# Designing a minibinder against an acyl carrier protein

A serine flanked by an aspartate and a leucine is the landmark of this site on the target, an acyl carrier protein from Actinomycetes. In this family, the serine of that motif typically carries the phosphopantetheine arm that holds acyl chains.

Target sequence: MKYGDLRSILVEAAGSVQQLDDGQEIIDADLYDLGYDSLALMEMAARIKERFDVDIPDEEVTDLRTLRHILDRVNSSTGATA

Starting binder, 85 residues: MSPEVRRLYERLRALIRKPDLSERDARDVERELDDRIREDEREVAGKDSAEARAKRRDILYYKEMKPMLERARERNAAALAAANQ

This is the structural model for those sequences.
Amino acid sequence: MKYGDLRSILVEAAGSVQQLDDGQEIIDADLYDLGYDSLALMEMAARIKERFDVDIPDEEVTDLRTLRHILDRVNSSTGATA
Amino acid sequence: MSPEVRRLYERLRALIRKPDLSERDARDVERELDDRIREDEREVAGKDSAEARAKRRDILYYKEMKPMLERARERNAAALAAANQ
């Protein structure tokens, strides 16, 4: 999974939150400080499972504060089962 | 996320954003959350279909909305107390 994929999933999961510029780098930004919430993160986890077949428990994903942490968590899982 | 869950989630977010949280609206949302949880838990009990799994996911979303609502009610109460000084 690439950062661009995850950023798109965040926008879709959060619905009408449209505060992101194309040039704004949010990979290390605290997602809760940006105005996202636990439901947005839970919906991200559901969409990640659907598209990339990676399971992140809701309790775990809501503790991941940045897109970098979520991206690393997903990509650490994708090579482990082959 | 089901359309029913998203509709209630957006209603909750709209309620939280208001500078004056309506306690009546907060109680109405809380009641609907409790009713939705109860109804969906009954419908999925003992089932393992794709539909039942989707409803179990809906239950998780509803259950997460309850502490969001309670935190907003607490913040509003604190803000009201401060404004009255």

All structures and outcomes here are computed rather than measured, so real binding may differ.

At the start, binder helix 3 lays Tyr61, Glu64, Met65 and Met68 around target Leu39, while Arg57 reaches target Asp58. From helix 1, binder Arg6, Tyr9 and Arg13 meet target Ala13, Asp37 and Val17, respectively.

## Trial 1: Arg57→Ser

If you make Arg57→Ser in this binder, predicted binding drops sharply. The arginine forms a salt bridge with target Asp58 and a hydrogen bond to the backbone of target Met42. Serine is uncharged and probably too short for either, and the variant has no reliable placement on the target.

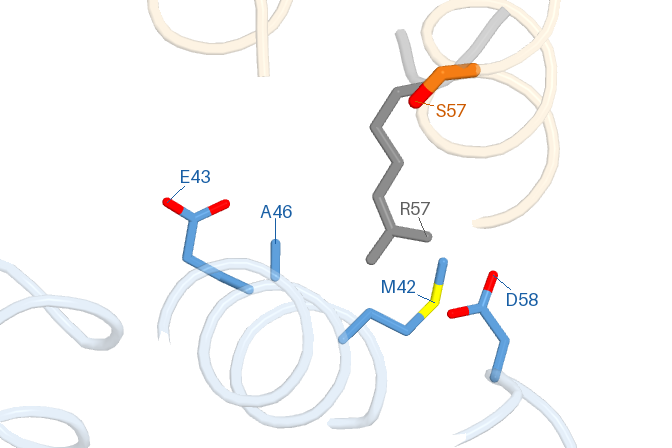
Arg57→Ser, with the old side chain gray, the new one orange, and target Met42, Glu43, Ala46 and Asp58 blue. These views use one predicted model apiece and draw its polar contacts as dashes; the description keeps to bonds found in a majority of the models.

## Trial 2: Arg57→Tyr

If Arg57→Tyr is introduced, binding is expected to weaken greatly. Tyrosine is longer than serine and can donate a hydrogen bond, but it offers target Asp58 no positive charge. The docking becomes uncertain, suggesting that bulk cannot stand in for the salt bridge.

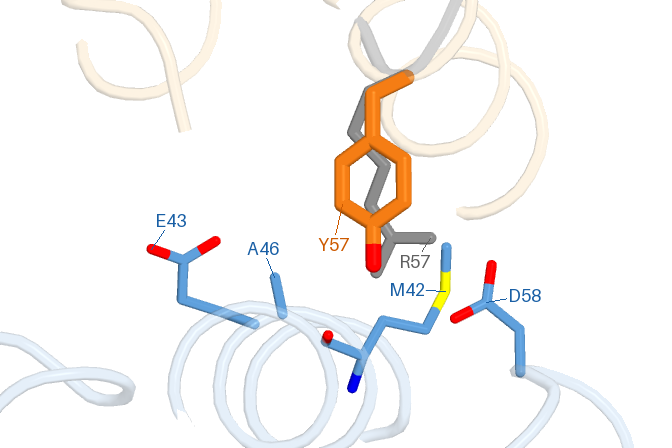
Arg57→Tyr laid onto the earlier pose, beside target Met42 and Asp58.

## Trial 3: Glu10→Arg and Leu60→Phe

Swap in Glu10→Arg and Leu60→Phe, and the design ends up a far weaker predicted binder. Binder Glu10, in helix 1, only grazes target Ser16, as Leu60 in helix 3 does target Met42 and Asp58. Either the reversed charge or the larger ring could be responsible, and no dependable complex remains to inspect.

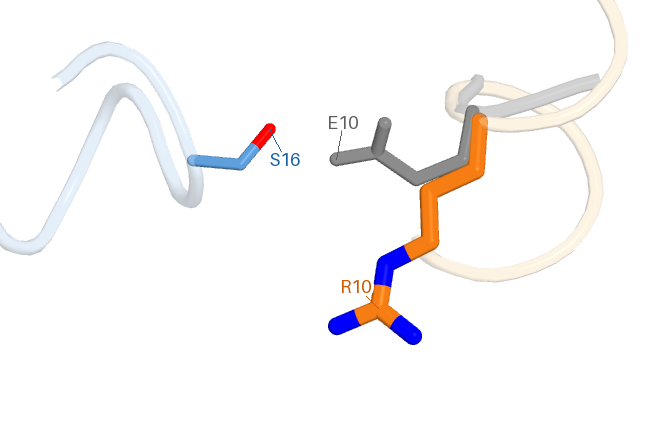
Glu10→Arg laid onto the earlier pose, near target Ser16.

## Trial 4: Arg57→Phe and Met68→Trp

The predicted effect of Arg57→Phe with Met68→Trp on affinity is strongly detrimental. Phenylalanine cannot make the arginine's polar contacts, and a rigid tryptophan may fit poorly where flexible methionine rests against target Asp37 and Leu39. The binder's position becomes unclear, and the two effects cannot be separated.

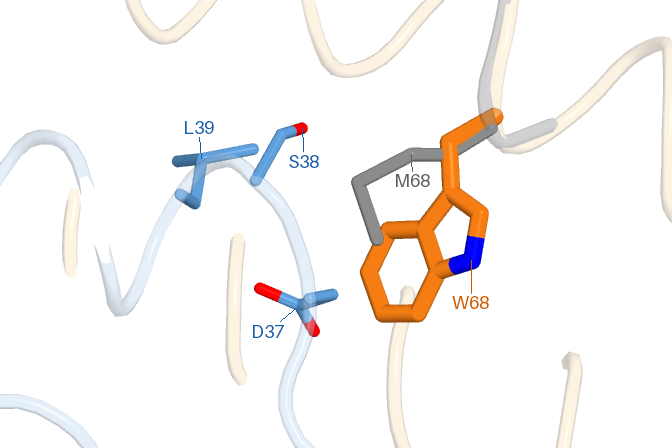
Met68→Trp laid onto the earlier pose, with target Asp37, Ser38 and Leu39.

## Trial 5: Asp20→Val

In silico, Asp20→Val should raise affinity. This binder loop position trades a negative charge for a small hydrophobic group, but neither residue keeps contact with the target, so the contacts do not explain the gain. The variant becomes the running best.

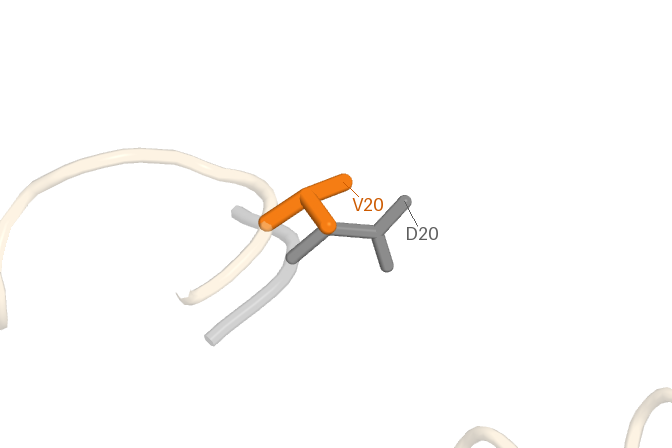
Asp20→Val, with no target residue close enough to draw.

## Trial 6: Arg57→Tyr

If you make Arg57→Tyr with Val20 now in place, computed binding falls steeply. Tyrosine again displaces the side chain that links to target Asp58 and the Met42 backbone, and no convincing complex forms. The loop substitution does not compensate.

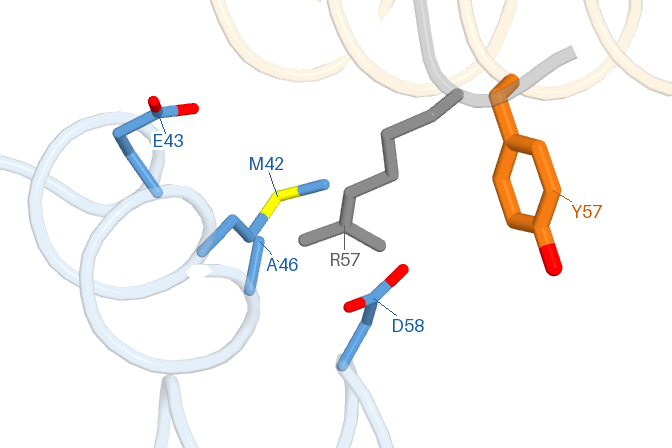
Arg57→Tyr beside target Met42, Glu43, Ala46 and Asp58.

## Trial 7: Arg13→Val and Ser49→Thr

If Arg13→Val and Ser49→Thr are introduced, binding is predicted to improve. In the running best, binder Arg13 lies against target Val17, hydrogen-bonds to the Gly35 backbone and forms a salt bridge with Asp37. Valine keeps only the Val17 contact, a natural hydrophobic pairing. One helical turn along, binder Arg17 now also meets Val17 and takes over the bond to Gly35.

That rearrangement may explain the gain, although loop position 49, which has no lasting target contact before or after, could contribute. Both substitutions are carried forward.

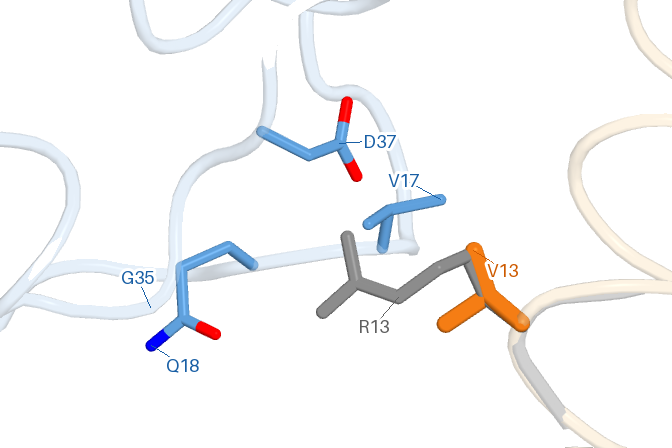
Arg13→Val with target Val17, Gln18, Gly35 and Asp37.

## Trial 8: Asp35→Ala

Swap in Asp35→Ala and the design is expected to bind much like the running best. Alanine generally suits a helix, but neither residue at this position in binder helix 2 engages the target. The substitution is not kept.

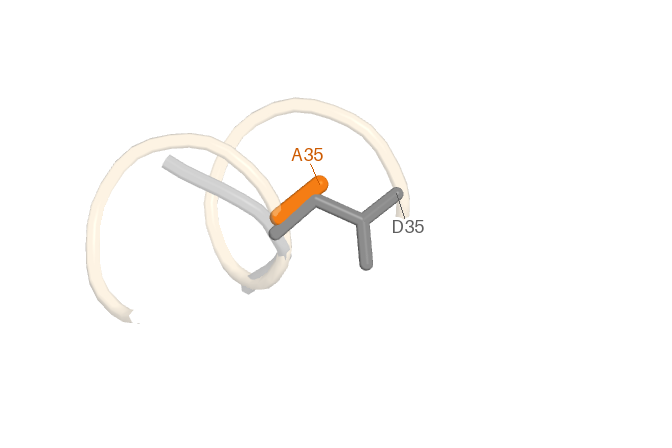
Asp35→Ala, with no target residue within drawing range.

## Trial 9: Val29→Ile

For Val29→Ile, no appreciable effect on affinity is expected. Isoleucine adds one carbon to a branched side chain in binder helix 2 and, like valine, makes no sustained target contact. The running best stands.

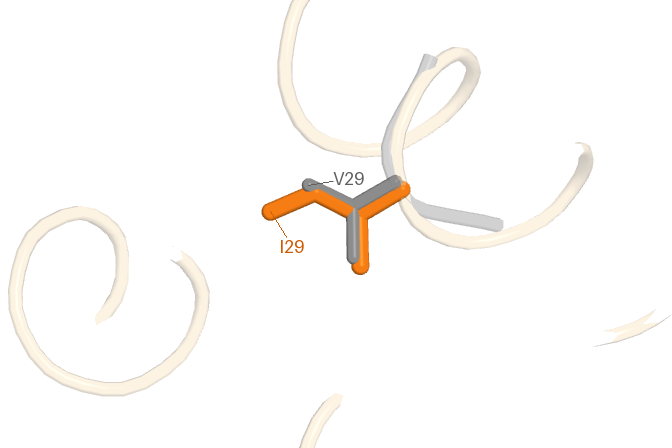
Val29→Ile, with no target residue near enough to show.

## Trial 10: Ser22→Asp and Val29→Ile

In silico, Ser22→Asp with Val29→Ile should leave affinity about the same. The added negative charge sits in a binder loop, and neither position holds a target contact before or after. Neither substitution is retained.

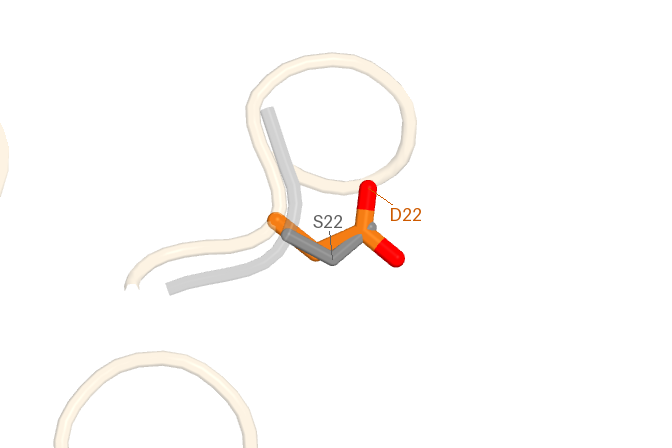
Ser22→Asp, with no target residue close enough to appear.

## Trial 11: Asp40→Leu and Asn84→His

If you make Asp40→Leu and Asn84→His, predicted binding stays roughly put. The chemistry changes considerably in binder helix 2 and at the end of helix 3, but none of these side chains consistently touches the target. The running best is unchanged.

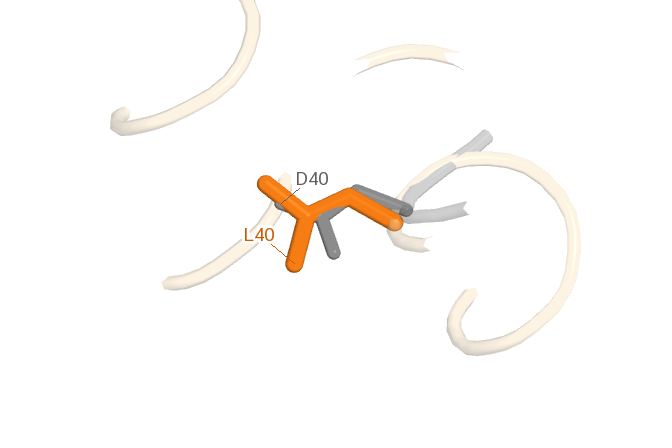
Asp40→Leu, with no target residue nearby to draw.

## Trial 12: Arg6→Phe and Glu64→Lys

If Arg6→Phe and Glu64→Lys are introduced, modelled binding weakens severely. Binder Arg6 hydrogen-bonds to the backbone of target Ala13, despite lying near the like charge of target Arg47. Binder Glu64 hydrogen-bonds to target Ser38 and nestles against Ser38, Leu39 and Met42.

Phenylalanine removes the possible repulsion but also the hydrogen-bond donor, while lysine replaces an acceptor with a positively charged donor. Either could explain why the binder no longer docks reliably.

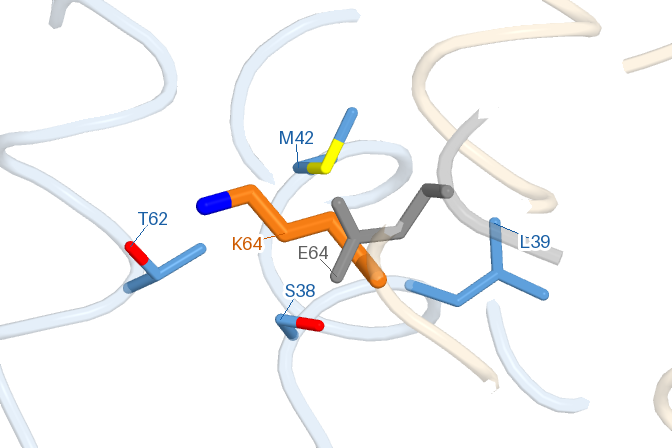
Glu64→Lys with target Ser38, Leu39, Met42 and Thr62.

## Trial 13: Glu10→Asp and Met68→Arg

Swap in Glu10→Asp and Met68→Arg, and the prediction is a much weaker binder. In the running best, Glu10 hydrogen-bonds to target Ser16 and Met68 leans on target Asp37. Aspartate may be too short, and arginine may pack poorly even beside an acidic residue. With the variant's placement uncertain, both remain inferences.

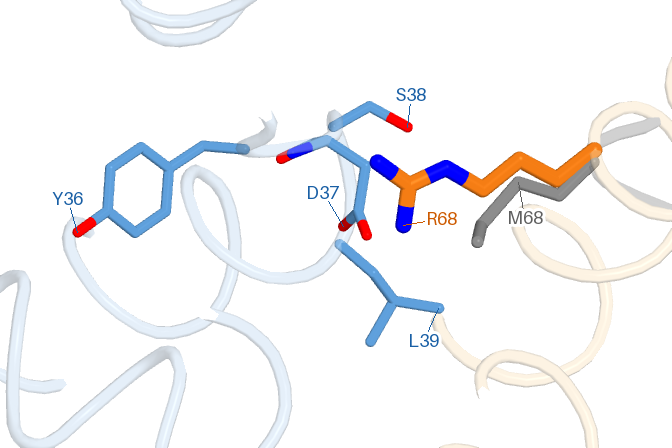
Met68→Arg laid onto the earlier pose, with target Tyr36, Asp37, Ser38 and Leu39.

## Trial 14: Asp58→Ser and Pro67→Lys

The computed effect of binder Asp58→Ser with Pro67→Lys on affinity is beneficial. Neither helix 3 position has a persistent target contact before or after, so the contacts offer no explanation. Proline disrupts helical hydrogen bonding, and replacing it might steady the stretch bearing binder Glu64, Met65 and Met68, but neither substitution is tested alone. Both join the running best.

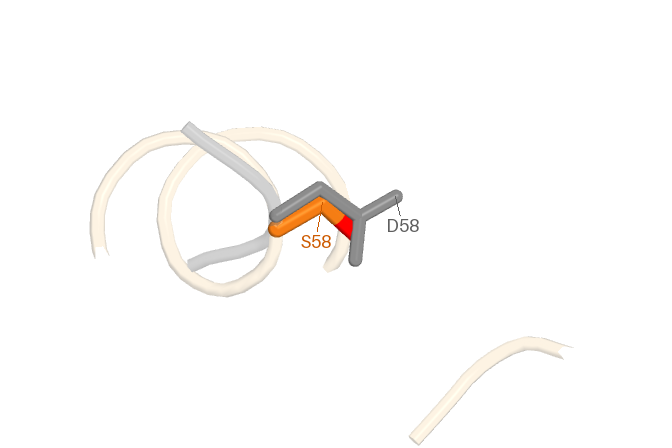
Binder Asp58→Ser, with no target residue close enough to draw.

## Trial 15: Glu10→Asn and Arg57→Met

In silico, Glu10→Asn with Arg57→Met should lower affinity greatly. The shorter asparagine may miss target Ser16. Methionine has much of arginine's length but cannot reproduce its bonds to target Asp58 and the Met42 backbone. No trustworthy arrangement emerges, as with the other Arg57 replacements, though position 10 may share the blame.

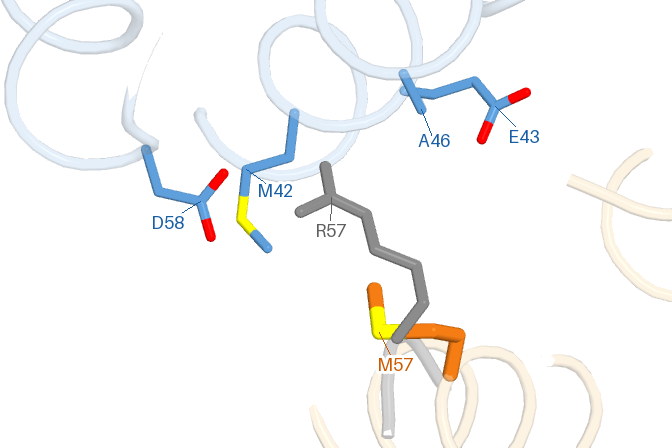
Arg57→Met beside target Met42, Glu43, Ala46 and Asp58.

## Trial 16: Tyr61→Ser and Glu64→Tyr

If you make Tyr61→Ser and Glu64→Tyr, expected binding goes far down. Binder Tyr61 covers target Leu39, Met42 and Glu43 and hydrogen-bonds to Glu43, a surface serine is too small to span. A ring at position 64 may also disturb the bond to target Ser38. The resulting complex is too uncertain to show which matters more.

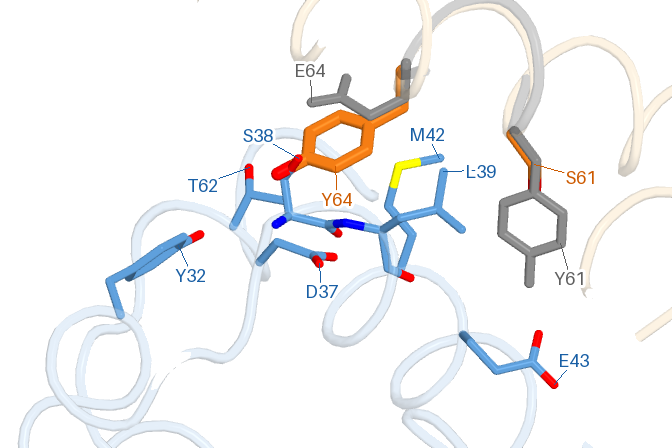
Tyr61→Ser and Glu64→Tyr laid onto the earlier pose, with target Ser38, Leu39, Met42 and Glu43.

## Trial 17: Leu60→Asn and Met65→Tyr

If Leu60→Asn and Met65→Tyr are introduced, binding is predicted to weaken drastically. Binder Met65 sits against target Leu39, while Leu60 only brushes target Met42 and Asp58. Tyrosine might crowd Leu39, and asparagine favors a helix less than leucine does, but the variant finds no clear docking position from which to judge.

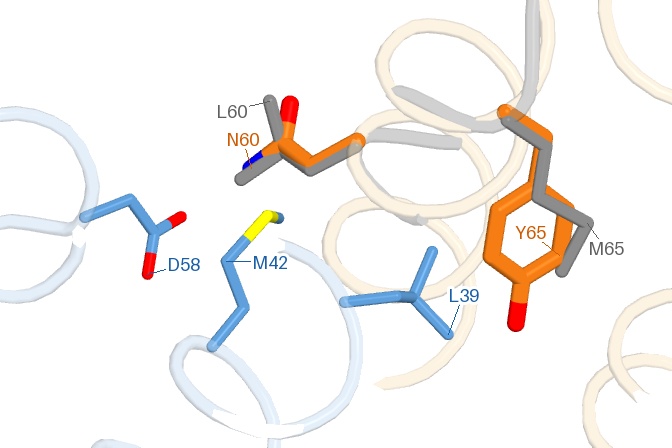
Leu60→Asn and Met65→Tyr laid onto the earlier pose, with target Leu39, Met42 and Asp58.

## The final design

The overall best comes from trial 14 and carries Arg13→Val, Asp20→Val, Ser49→Thr, Asp58→Ser and Pro67→Lys. It is predicted to bind far better than the start, with a confidently modelled interface.

Final sequence: MSPEVRRLYERLVALIRKPVLSERDARDVERELDDRIREDEREVAGKDTAEARAKRRSILYYKEMKKMLERARERNAAALAAANQ

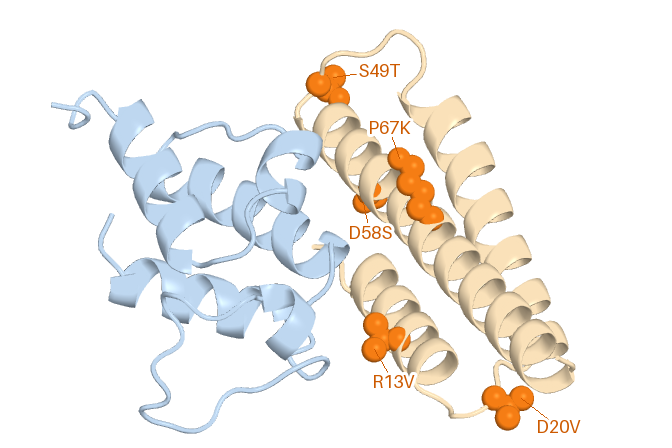
The final complex, with the target pale blue, the binder pale orange and side chains that differ from the start as orange spheres.

## What this target wants

The predictions favor aromatic and flexible hydrophobic side chains around target Leu39, supplied by binder Tyr9, Tyr61, Met65 and Met68. The two tyrosines also hydrogen-bond to target Asp37 and Glu43, respectively. Among the polar contacts, arginine at binder position 57 has the clearest support, pairing with target Asp58 while reaching the Met42 backbone. Glutamates at 10 and 64 appear to suit target Ser16 and Ser38, though they are changed only in paired substitutions. Near target Val17, the favored design places a compact valine at 13, with binder Arg17 bonding to the target backbone.

The predictions argue against replacing Arg57 with a neutral side chain and, less certainly, against shrinking Tyr61 or putting rings or positive charges in place of Glu64 and Met68, or a ring in place of Met65. They favor preserving that central patch while exploring its rim and the positions outside the interface.